# Side-chain replacements in a minibinder against a Prevotella AAA family ATPase

The target is an AAA family ATPase from Prevotella.

Target sequence: MKRKIYQQLLKWKENKDRKPLMLLGARQVGKTWIMQHFGEREYNKVAYVNCDDEPRMKQLFDLDYDINRILMTLQAITGVKVTPGDTLIILDEIQEIPRGLHSLKYFCEKAPEYHLTSSSCHPKIFVKEFSYF

Starting minibinder: MKKYIEIGIEINGQPIYIQRLDKSSDIDKKMKELLNFMKPFILESQVKSLEKEIEEVKKIAKKILNQ

Computed backbone of the complex, before any changes:
């Protein structure tokens, strides 16, 4: 168990201007475990989805971004009623969903009352050189 | 022959943020914009890790545009 990450999650939960959170890194660093453990200890309910393993998540954000439709879909997948502040939503491996990363911004703007954590593989900062005549 | 670079962020091999620049003097500003894109959604400890990676990429970018 990574005690530093857990303490950062506690600070995130206490932050009144809290935004959806994305944990970064390789799968073997225990991101899934720490998010589920945090949710079980600090919230009444946990709605967990592994986006890599759930086909219904592949099209979740395809057409538009309707918070109510997305929440109903999450409740159907997980079997957990999602209530603001009471339930932690965990979207594991969010890079596996088209537009998944952009949806965090939309949740921040439209549904800040819902507590959401996610995980992603580590980002790579890149530079590419181009030449032209 | 003229040069430009693209700098950005990719996740799982897919770019999620891209900036184009051709002046070495713009590198620091553009890298700060890149970091500010990610900051709201990650932990403070991960911001520091990303900052380290950004500094290494800055050196490469400056080398390319100063040649």
């Amino acid at each position: 168990m990574k005690r530093k990450i857990y303490q950062q999650l506690l600070k995130w939960k206490e932050n009144k201007d809290r935004k959806p959170l994305m944990l970064l890194g390789a799968r073997q660093v225990g991101k899934t475990w720490i998010m589920q453990h945090f949710g079980e200890r600090e919230y009444n309910k946990v709605a967990y989805v592994n986006c890599d393993d759930e086909p219904r998540m592949k099209q979740l954000f395809d057409l538009d971004y309707d918070i109510n439709r997305i929440l109903m879909t999450l409740q159907a997948i997980t079997g957990v009623k999602v209530t603001p502040g009471d339930t932690l939503i965990i979207l594991d491996e969010i890079q596996e969903i088209p537009r998944g990363l952009h949806s965090l911004k939309y949740f921040c703007e439209k549904a800040p009352e819902y507590h959401l954590t996610s995980s992603s593989c580590h980002p790579k900062i890149f530079v590419k050189e181009f030449s032209y005549f | 022959m003229k040069k430009y670079i693209e700098i950005g962020i990719e996740i799982n091999g897919q770019p999620i943020y891209i900036q184009r620049l051709d002046k070495s003097s713009d590198i620091d500003k553009k890298m700060k914009e890149l970091l500010n894109f990610m900051k709201p959604f990650i932990l403070e400890s991960q911001v520091k890790s990303l900052e380290k990676e950004i500094e290494e990429v800055k050196k490469i970018a400056k080398k390319i545009l100063n040649q």

All structures and binding effects here are computed rather than measured, so they may be mistaken.

## Candidate 1: K3R+N12A+P40A+E53W

In the starting binder, the current lead, K3 in strand 1 forms a salt bridge with target E129. Loop residue N12 touches target Q95, P40 in helix 1 touches target K19, and E53 in helix 2 hydrogen-bonds to the backbone of target I125.

In silico, this variant's affinity declines relative to the current lead. R3 and A12 keep their partners, but A40 only grazes the target. W53 lies across target P123, K124 and I125 without the hydrogen bond. Its bulk may disturb nearby packing, since binder L34 loses target I125.

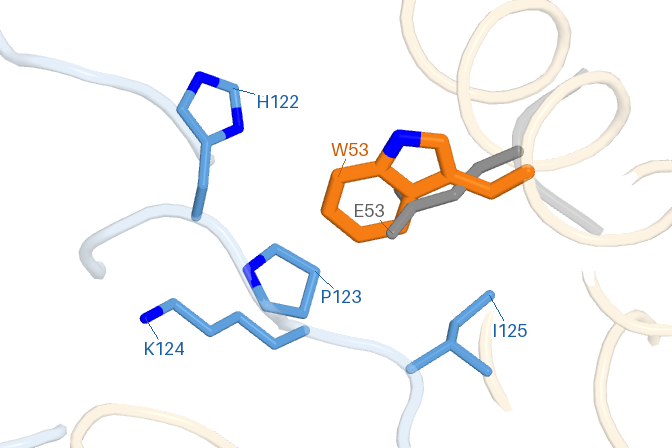
E53W near target H122, P123, K124 and I125, with the old side chain gray, the new one orange and target residues blue. Throughout, dashed lines are the polar contacts of just the one model drawn; some don't hold up in repeat predictions, and the text doesn't count them.

## Candidate 2: I5D+I7Y+I60L

Binder I5 and I7 in strand 1 and I60 in helix 2 all converge on target V127.

We'd expect this variant to bind far more weakly than the current lead. No reliable pose emerges, so its contacts cannot be read. Plausibly, a charge at position 5 or a large ring at position 7 disrupts the hydrophobic cluster around the target's valine.

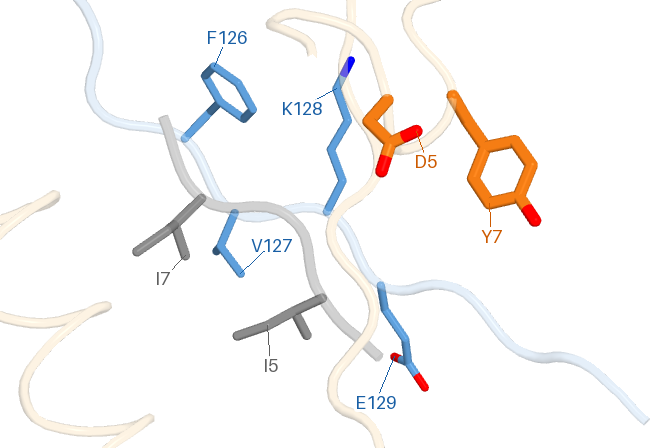
I5D and I7Y, laid onto the earlier design's pose, beside target F126, V127, K128 and E129.

## Candidate 3: L43Q+E44K+Q46L

Binder loop residue L43 nestles against target Q8, L21 and L23. In helix 2, E44 grazes target Q8, while Q46 touches target L24 and hydrogen-bonds to its backbone.

The predicted effect on binding is strongly unfavorable. Q43 retains only target L23, K44 has no stable partner, and L46 touches target L24 without the hydrogen bond. Polar glutamine is probably a poor substitute for leucine against the target's leucines, though L46 may also contribute.

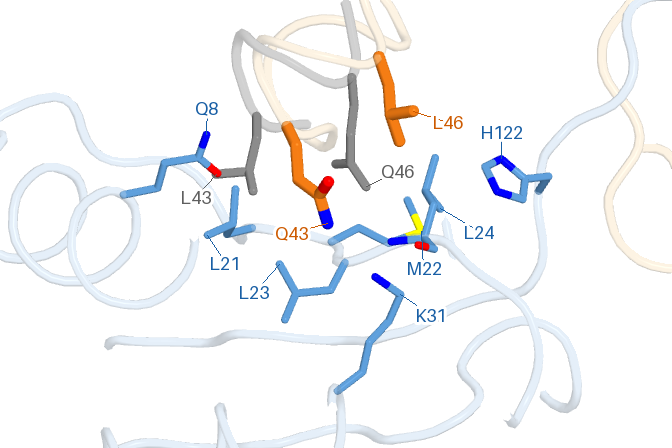
L43Q and Q46L with target Q8, L21, L23 and L24.

## Candidate 4: E6N+Y17H+F41E+E53D

Binder E6 in strand 1 pairs backbones with target K128, and Y17 in strand 2 skims target F126. F41 in helix 1 rests on target L104 and K105, and E53 bonds to target I125.

The computed affinity trails that of the current lead. N6 and H17 behave like their predecessors. E41 keeps a backbone bond to target M22 but trades L104 for P20, and the shorter D53 scarcely reaches target I125. Exchanging an aromatic ring for a charge beside a leucine is a likely cost.

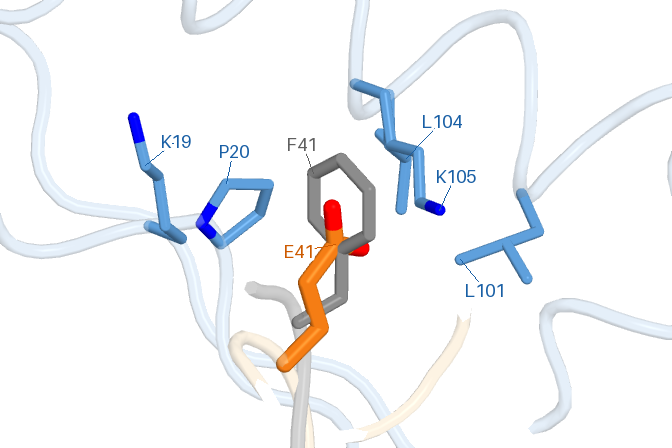
F41E among target K19, P20, L104 and K105.

## Candidate 5: K2A+D22V+L43T+V57L

Binder K2 in strand 1 pairs backbones with target Y132, which loop residue D22 brushes. L43 contacts target Q8, L21 and L23, and V57 in helix 2 spans target I125 and V127.

By the model's reckoning, this is a weaker binder than the current lead. A2 and L57 preserve their contacts, V22 has no lasting one, and T43 keeps only target Q8. As with glutamine, a more polar residue at 43 seems to give up useful hydrophobic packing. Binder I7 and I60 also lose target V127.

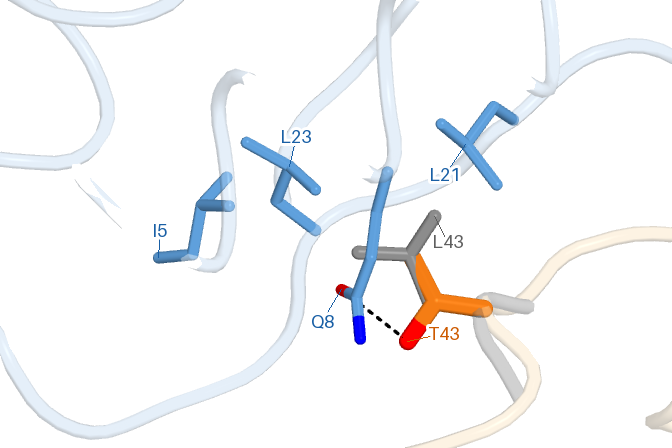
L43T with target I5, Q8, L21 and L23.

## Candidate 6: I11Y+Q46V+E53D

Binder I11 in strand 1 sits against target Q95 and P123. Q46 and E53 hydrogen-bond to the target backbone at L24 and I125, respectively.

In silico, affinity falls far below the current lead's. Y11 adds hydrogen bonds to target S120 and the backbone of C121, while V46 and D53 lose the earlier ones. The tyrosine may crowd the target loop, or nonpolar valine may suit position 46 poorly; these effects cannot be separated.

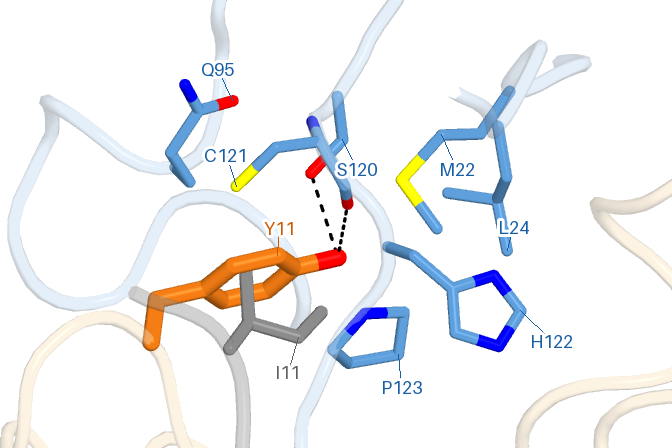
I11Y beside target Q95, S120, C121 and P123.

## Candidate 7: P15D+I18T+Q46L

Binder P15 and I18, both in strand 2, lightly touch target F126, and Q46 bonds to the backbone of target L24.

We'd expect much weaker binding than the current lead's. D15 and T18 both settle against target F126, and D15 forms a salt bridge with target K128. However, L46 lacks the hydrogen bond, and binder I7 loses target V127. The shared feature with candidates 3 and 6 is a hydrophobic residue at 46, which makes it a reasonable suspect.

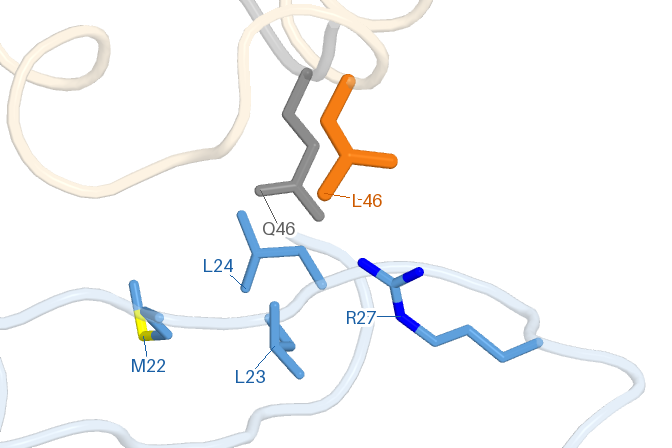
Q46L near target M22, L23, L24 and R27.

## Candidate 8: F41Y+S45E+Q46D

Binder F41 rests on target L104 and K105. In helix 2, S45 hydrogen-bonds to target Q8, and Q46 to the backbone of target L24.

The predicted effect on binding is favorable, and this candidate becomes the current lead. Y41 leaves target L104 but contacts K19, P20 and K105, keeping its backbone bond to M22. E45 grazes target K4, I5 and Q8, and D46 still touches target L24.

The side-chain hydrogen bonds are gone, so polarity at 46 may matter more than that particular bond. Acidic residues near the start of a helix can stabilize it, and tyrosine's hydroxyl may suit the neighboring target lysines. No single replacement can take the credit.

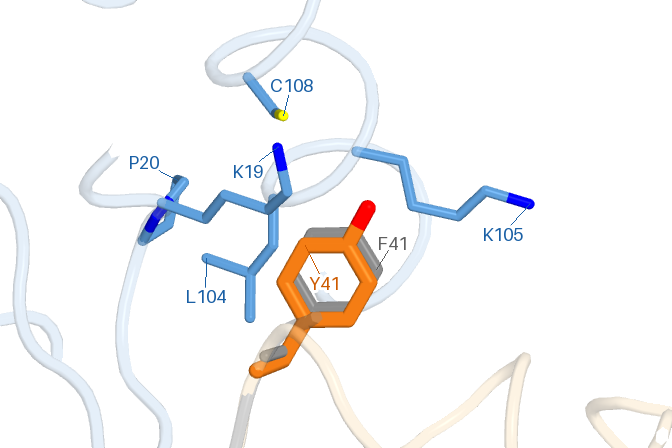
F41Y among target K19, P20, L104 and K105.

## Candidate 9: G8D+Y41F+V57I

Binder G8 in strand 1 pairs backbones with target F126. Y41 contacts target K19, P20 and K105, and V57 spans target I125 and V127.

The modelled affinity trails that of the current lead. D8 gains a salt bridge with target K128, F41 loses target K19, and I57 keeps its partners. Nearby, binder I7 loses target V127, while L50's packing and E53's hydrogen bond to target I125 disappear. Added bulk at 8 or 57 may unsettle this region, and the missing hydroxyl could matter too.

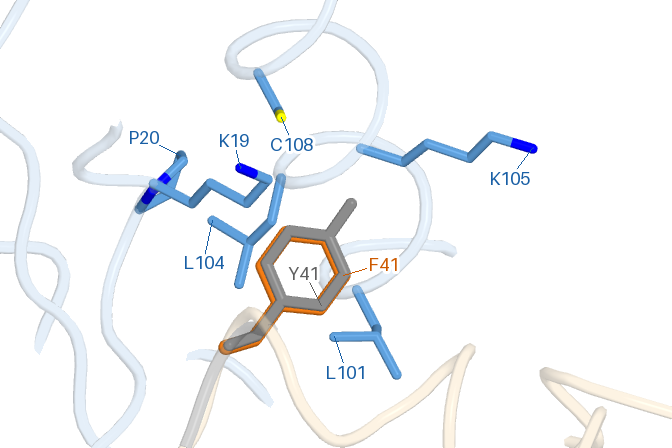
Y41F with target K19, P20, L104 and K105.

## Candidate 10: I5V+Q14K+F37Y+M38L

Binder I5 touches target V127 and K128, whereas Q14 in strand 2 has no stable partner. In helix 1, F37 skims target K105, and M38 skims target M22 and P123.

By the model's reckoning, this variant binds more strongly, and it becomes the current lead. V5 keeps target V127, L38 now sits against target P123, and binder E53 adds contact with target K124. Leucine may fit the proline better than flexible methionine does. K14 and Y37 make no lasting target contact, so any contribution from them is probably indirect.

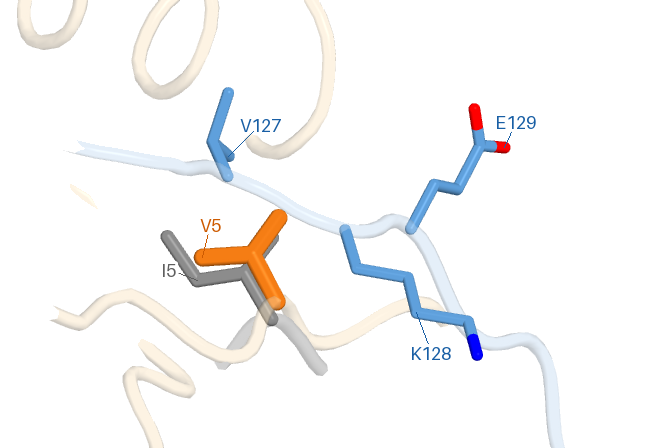
I5V beside target V127, K128 and E129.

## Candidate 11: M1I+I42L+I60T

Binder loop residues M1 and I42 touch target S131 and L24, respectively, and I60 touches target V127.

In silico, affinity is on par with the current lead, which is retained. I1 moves to target F133, L42 contacts target M22 as well as L24, and T60 still meets target V127. These positions appear to tolerate modest changes in shape, and position 60 even some polarity.

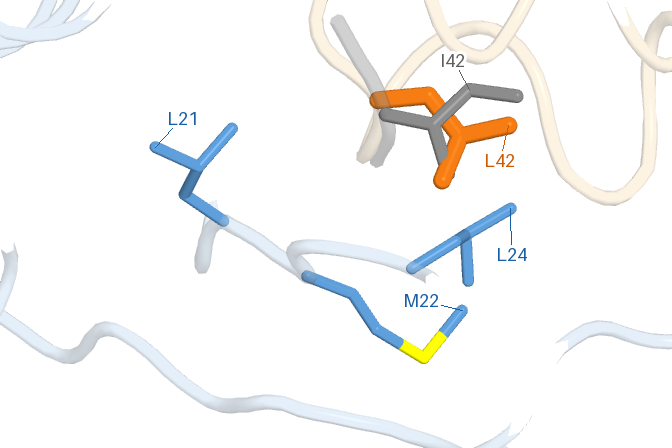
I42L with target L21, M22 and L24.

## Candidate 12: Y4V+G8Q+E10L+I64K

Along strand 1, binder Y4, G8 and E10 pair backbones with target F130, F126 and K124, respectively. Y4 also lies against target F130 and Y132, and I64 in helix 2 touches target E129.

We'd expect binding far weaker than the current lead's. The backbone bonds survive, and K64 reaches target V127 and E129 without forming a salt bridge. V4 no longer packs against target F130, and binder I7, P15 and I16 lose their packing. Strand pairing alone is apparently insufficient without the surrounding side-chain fit.

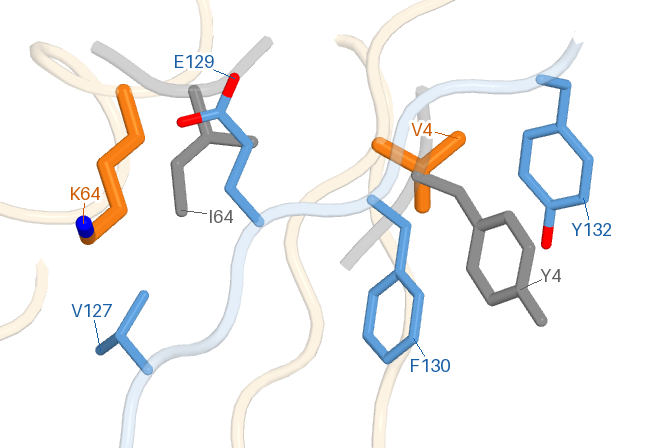
Y4V and I64K near target V127, E129, F130 and Y132.

## Candidate 13: I7T+I9M+Y17F+E45Q

Binder I7 rests on target V127, and its strand neighbor I9 skims target P123 through F126. Y17 brushes target F126, and E45 brushes target K4 and Q8.

The computed effect on binding is strongly unfavorable. M9 contacts target K124 and Q45 hydrogen-bonds to target Q8, but T7 and F17 have no stable partners. The binder shifts, detaching its M1 and K2 from target S131 and Y132. Losing a hydrophobic anchor at 7 may help loosen the strand.

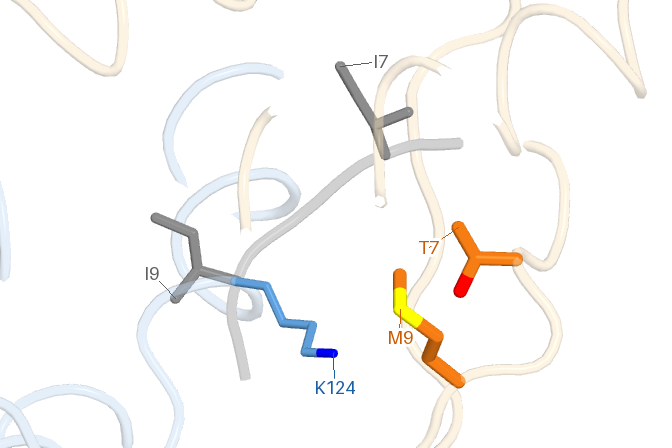
I9M and I7T with target K124, the old binder laid onto the new pose.

## Candidate 14: D22M+E53M+I60L+I64Y

Binder D22 grazes target Y132. E53 contacts target K124 and I125, bonding to the latter's backbone, while I60 and I64 touch target V127 and E129, respectively.

The predicted affinity roughly equals that of the current lead, so these replacements are not carried forward. M22 settles against target Y132, L60 and Y64 keep their partners, and M53 packs against target I125 alone. The hydrogen bond at 53 seems dispensable when a long, slender side chain preserves the packing, although gains elsewhere could mask a cost.

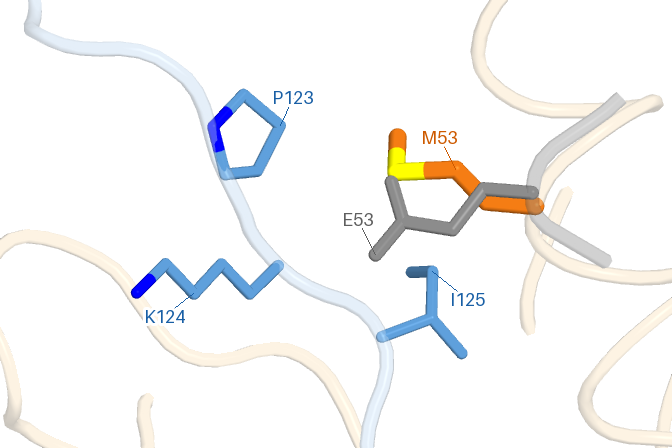
E53M beside target P123, K124 and I125.

## Candidate 15: E10W+I16L+D46W+I64Y

Binder E10 lies against target F126, and I16 in strand 2 against target L101. D46 touches target L24, and I64 touches target E129.

By the model's reckoning, this is a far weaker binder than the current lead. W10 and L16 keep their partners. W46 adds target L23 and a hydrogen bond to the backbone of L24, and Y64 bonds to the backbone of target F130. Binder K3 loses its salt bridge, and P15 and L34 lose packing. The contacts do not readily explain so large a drop, but position 46 is again hydrophobic.

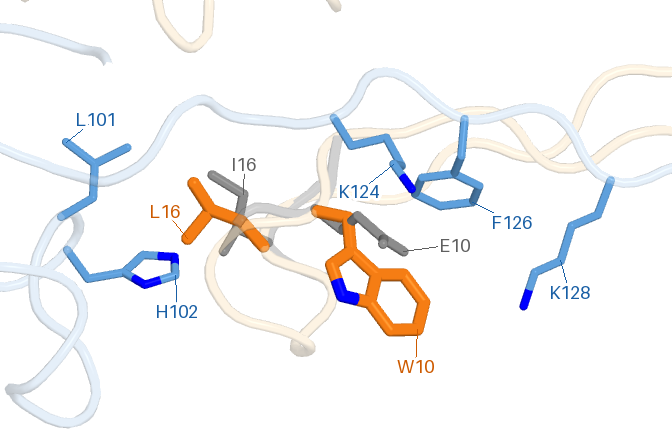
E10W and I16L with target L101, K124, F126 and K128.

## Candidate 16: K2F+G8Y+I42W+L50V

Binder K2 and G8 pair backbones with target Y132 and F126, respectively. I42 touches target L24, and L50 in helix 2 touches target I125.

In silico, affinity declines relative to the current lead. Those contacts persist, Y8 spreads over target F126 and K128, and W42 adds target M22. Yet binder P15 loses target F126, and I7 loses target V127. That last loss accompanies every replacement of G8, suggesting that glycine leaves room for a close fit.

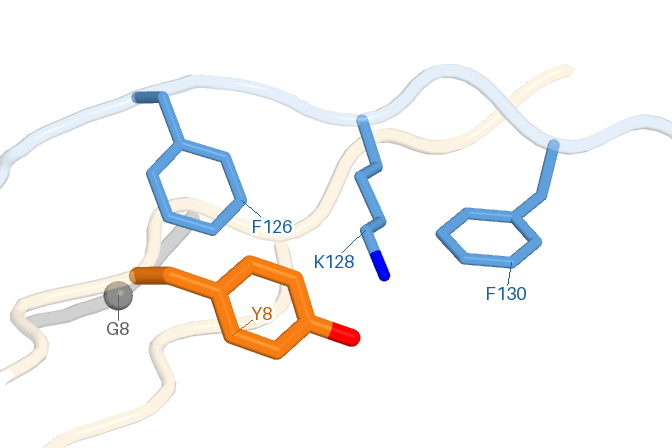
G8Y near target F126, K128 and F130.

## Candidate 17: I7V+K29E+N36D

Binder I7 contacts target V127, while K29 and N36 in helix 1 have no stable target partners.

We'd expect binding on par with the current lead, which stays in place. V7 still meets target V127, and E29 and D36 remain unengaged. Valine resembles threonine in shape, so the contrast with candidate 13 suggests that hydrophobic character matters at 7, although the accompanying replacements differ.

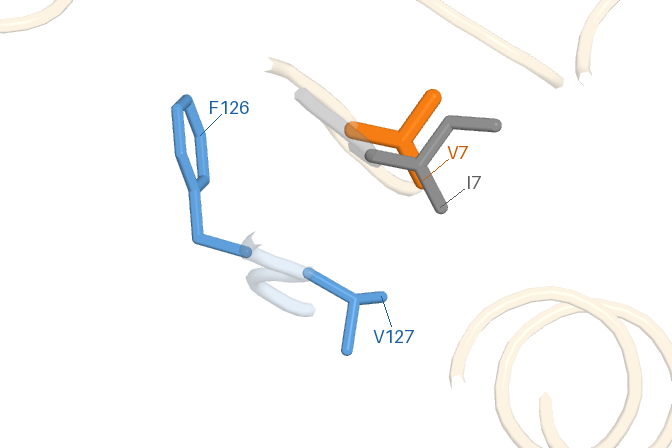
I7V beside target F126 and V127.

## The final design and what the predictions favor

The best design is candidate 10, which combines F41Y+S45E+Q46D with I5V+Q14K+F37Y+M38L. It is predicted to bind far better than the starting design, and its interface is modelled with confidence.

Final sequence: MKKYVEIGIEINGKPIYIQRLDKSSDIDKKMKELLNYLKPYILEEDVKSLEKEIEEVKKIAKKILNQ

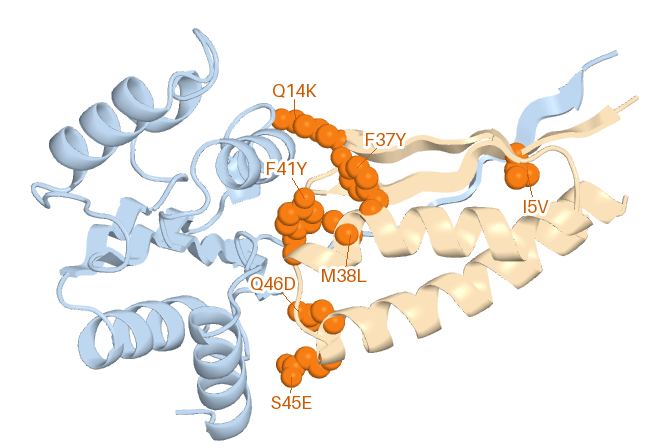
The whole final complex, with the target pale blue, the binder pale orange and side chains that differ from the start as orange spheres.

The predictions favor a binder whose strand 1 pairs, through positions 2, 4, 6, 8 and 10, with the target strand from K124 to Y132. Because replacements always come in groups, individual side-chain preferences remain inferences. They point to an aromatic residue at binder position 4 against target F130 and Y132, isoleucine or valine at 5 and 7 against target V127, and glycine at 8.

The binder's helices support this pairing with aliphatic residues at 50, 54 and 57 around target I125, a long, slender side chain at 53, and leucine at 38 beside target P123. At the neighboring patch, the predictions favor tyrosine at binder position 41 among target K19, P20 and K105, leucine at 43 against target L21 and L23, and a polar residue such as aspartate at 46.

In the binder, they argue against hydrophobic residues at 46, polar ones at 7 or 43, negative charge at 5 or 41, and added bulk at 8. New hydrogen bonds or salt bridges do not reliably improve predicted binding when existing packing is lost.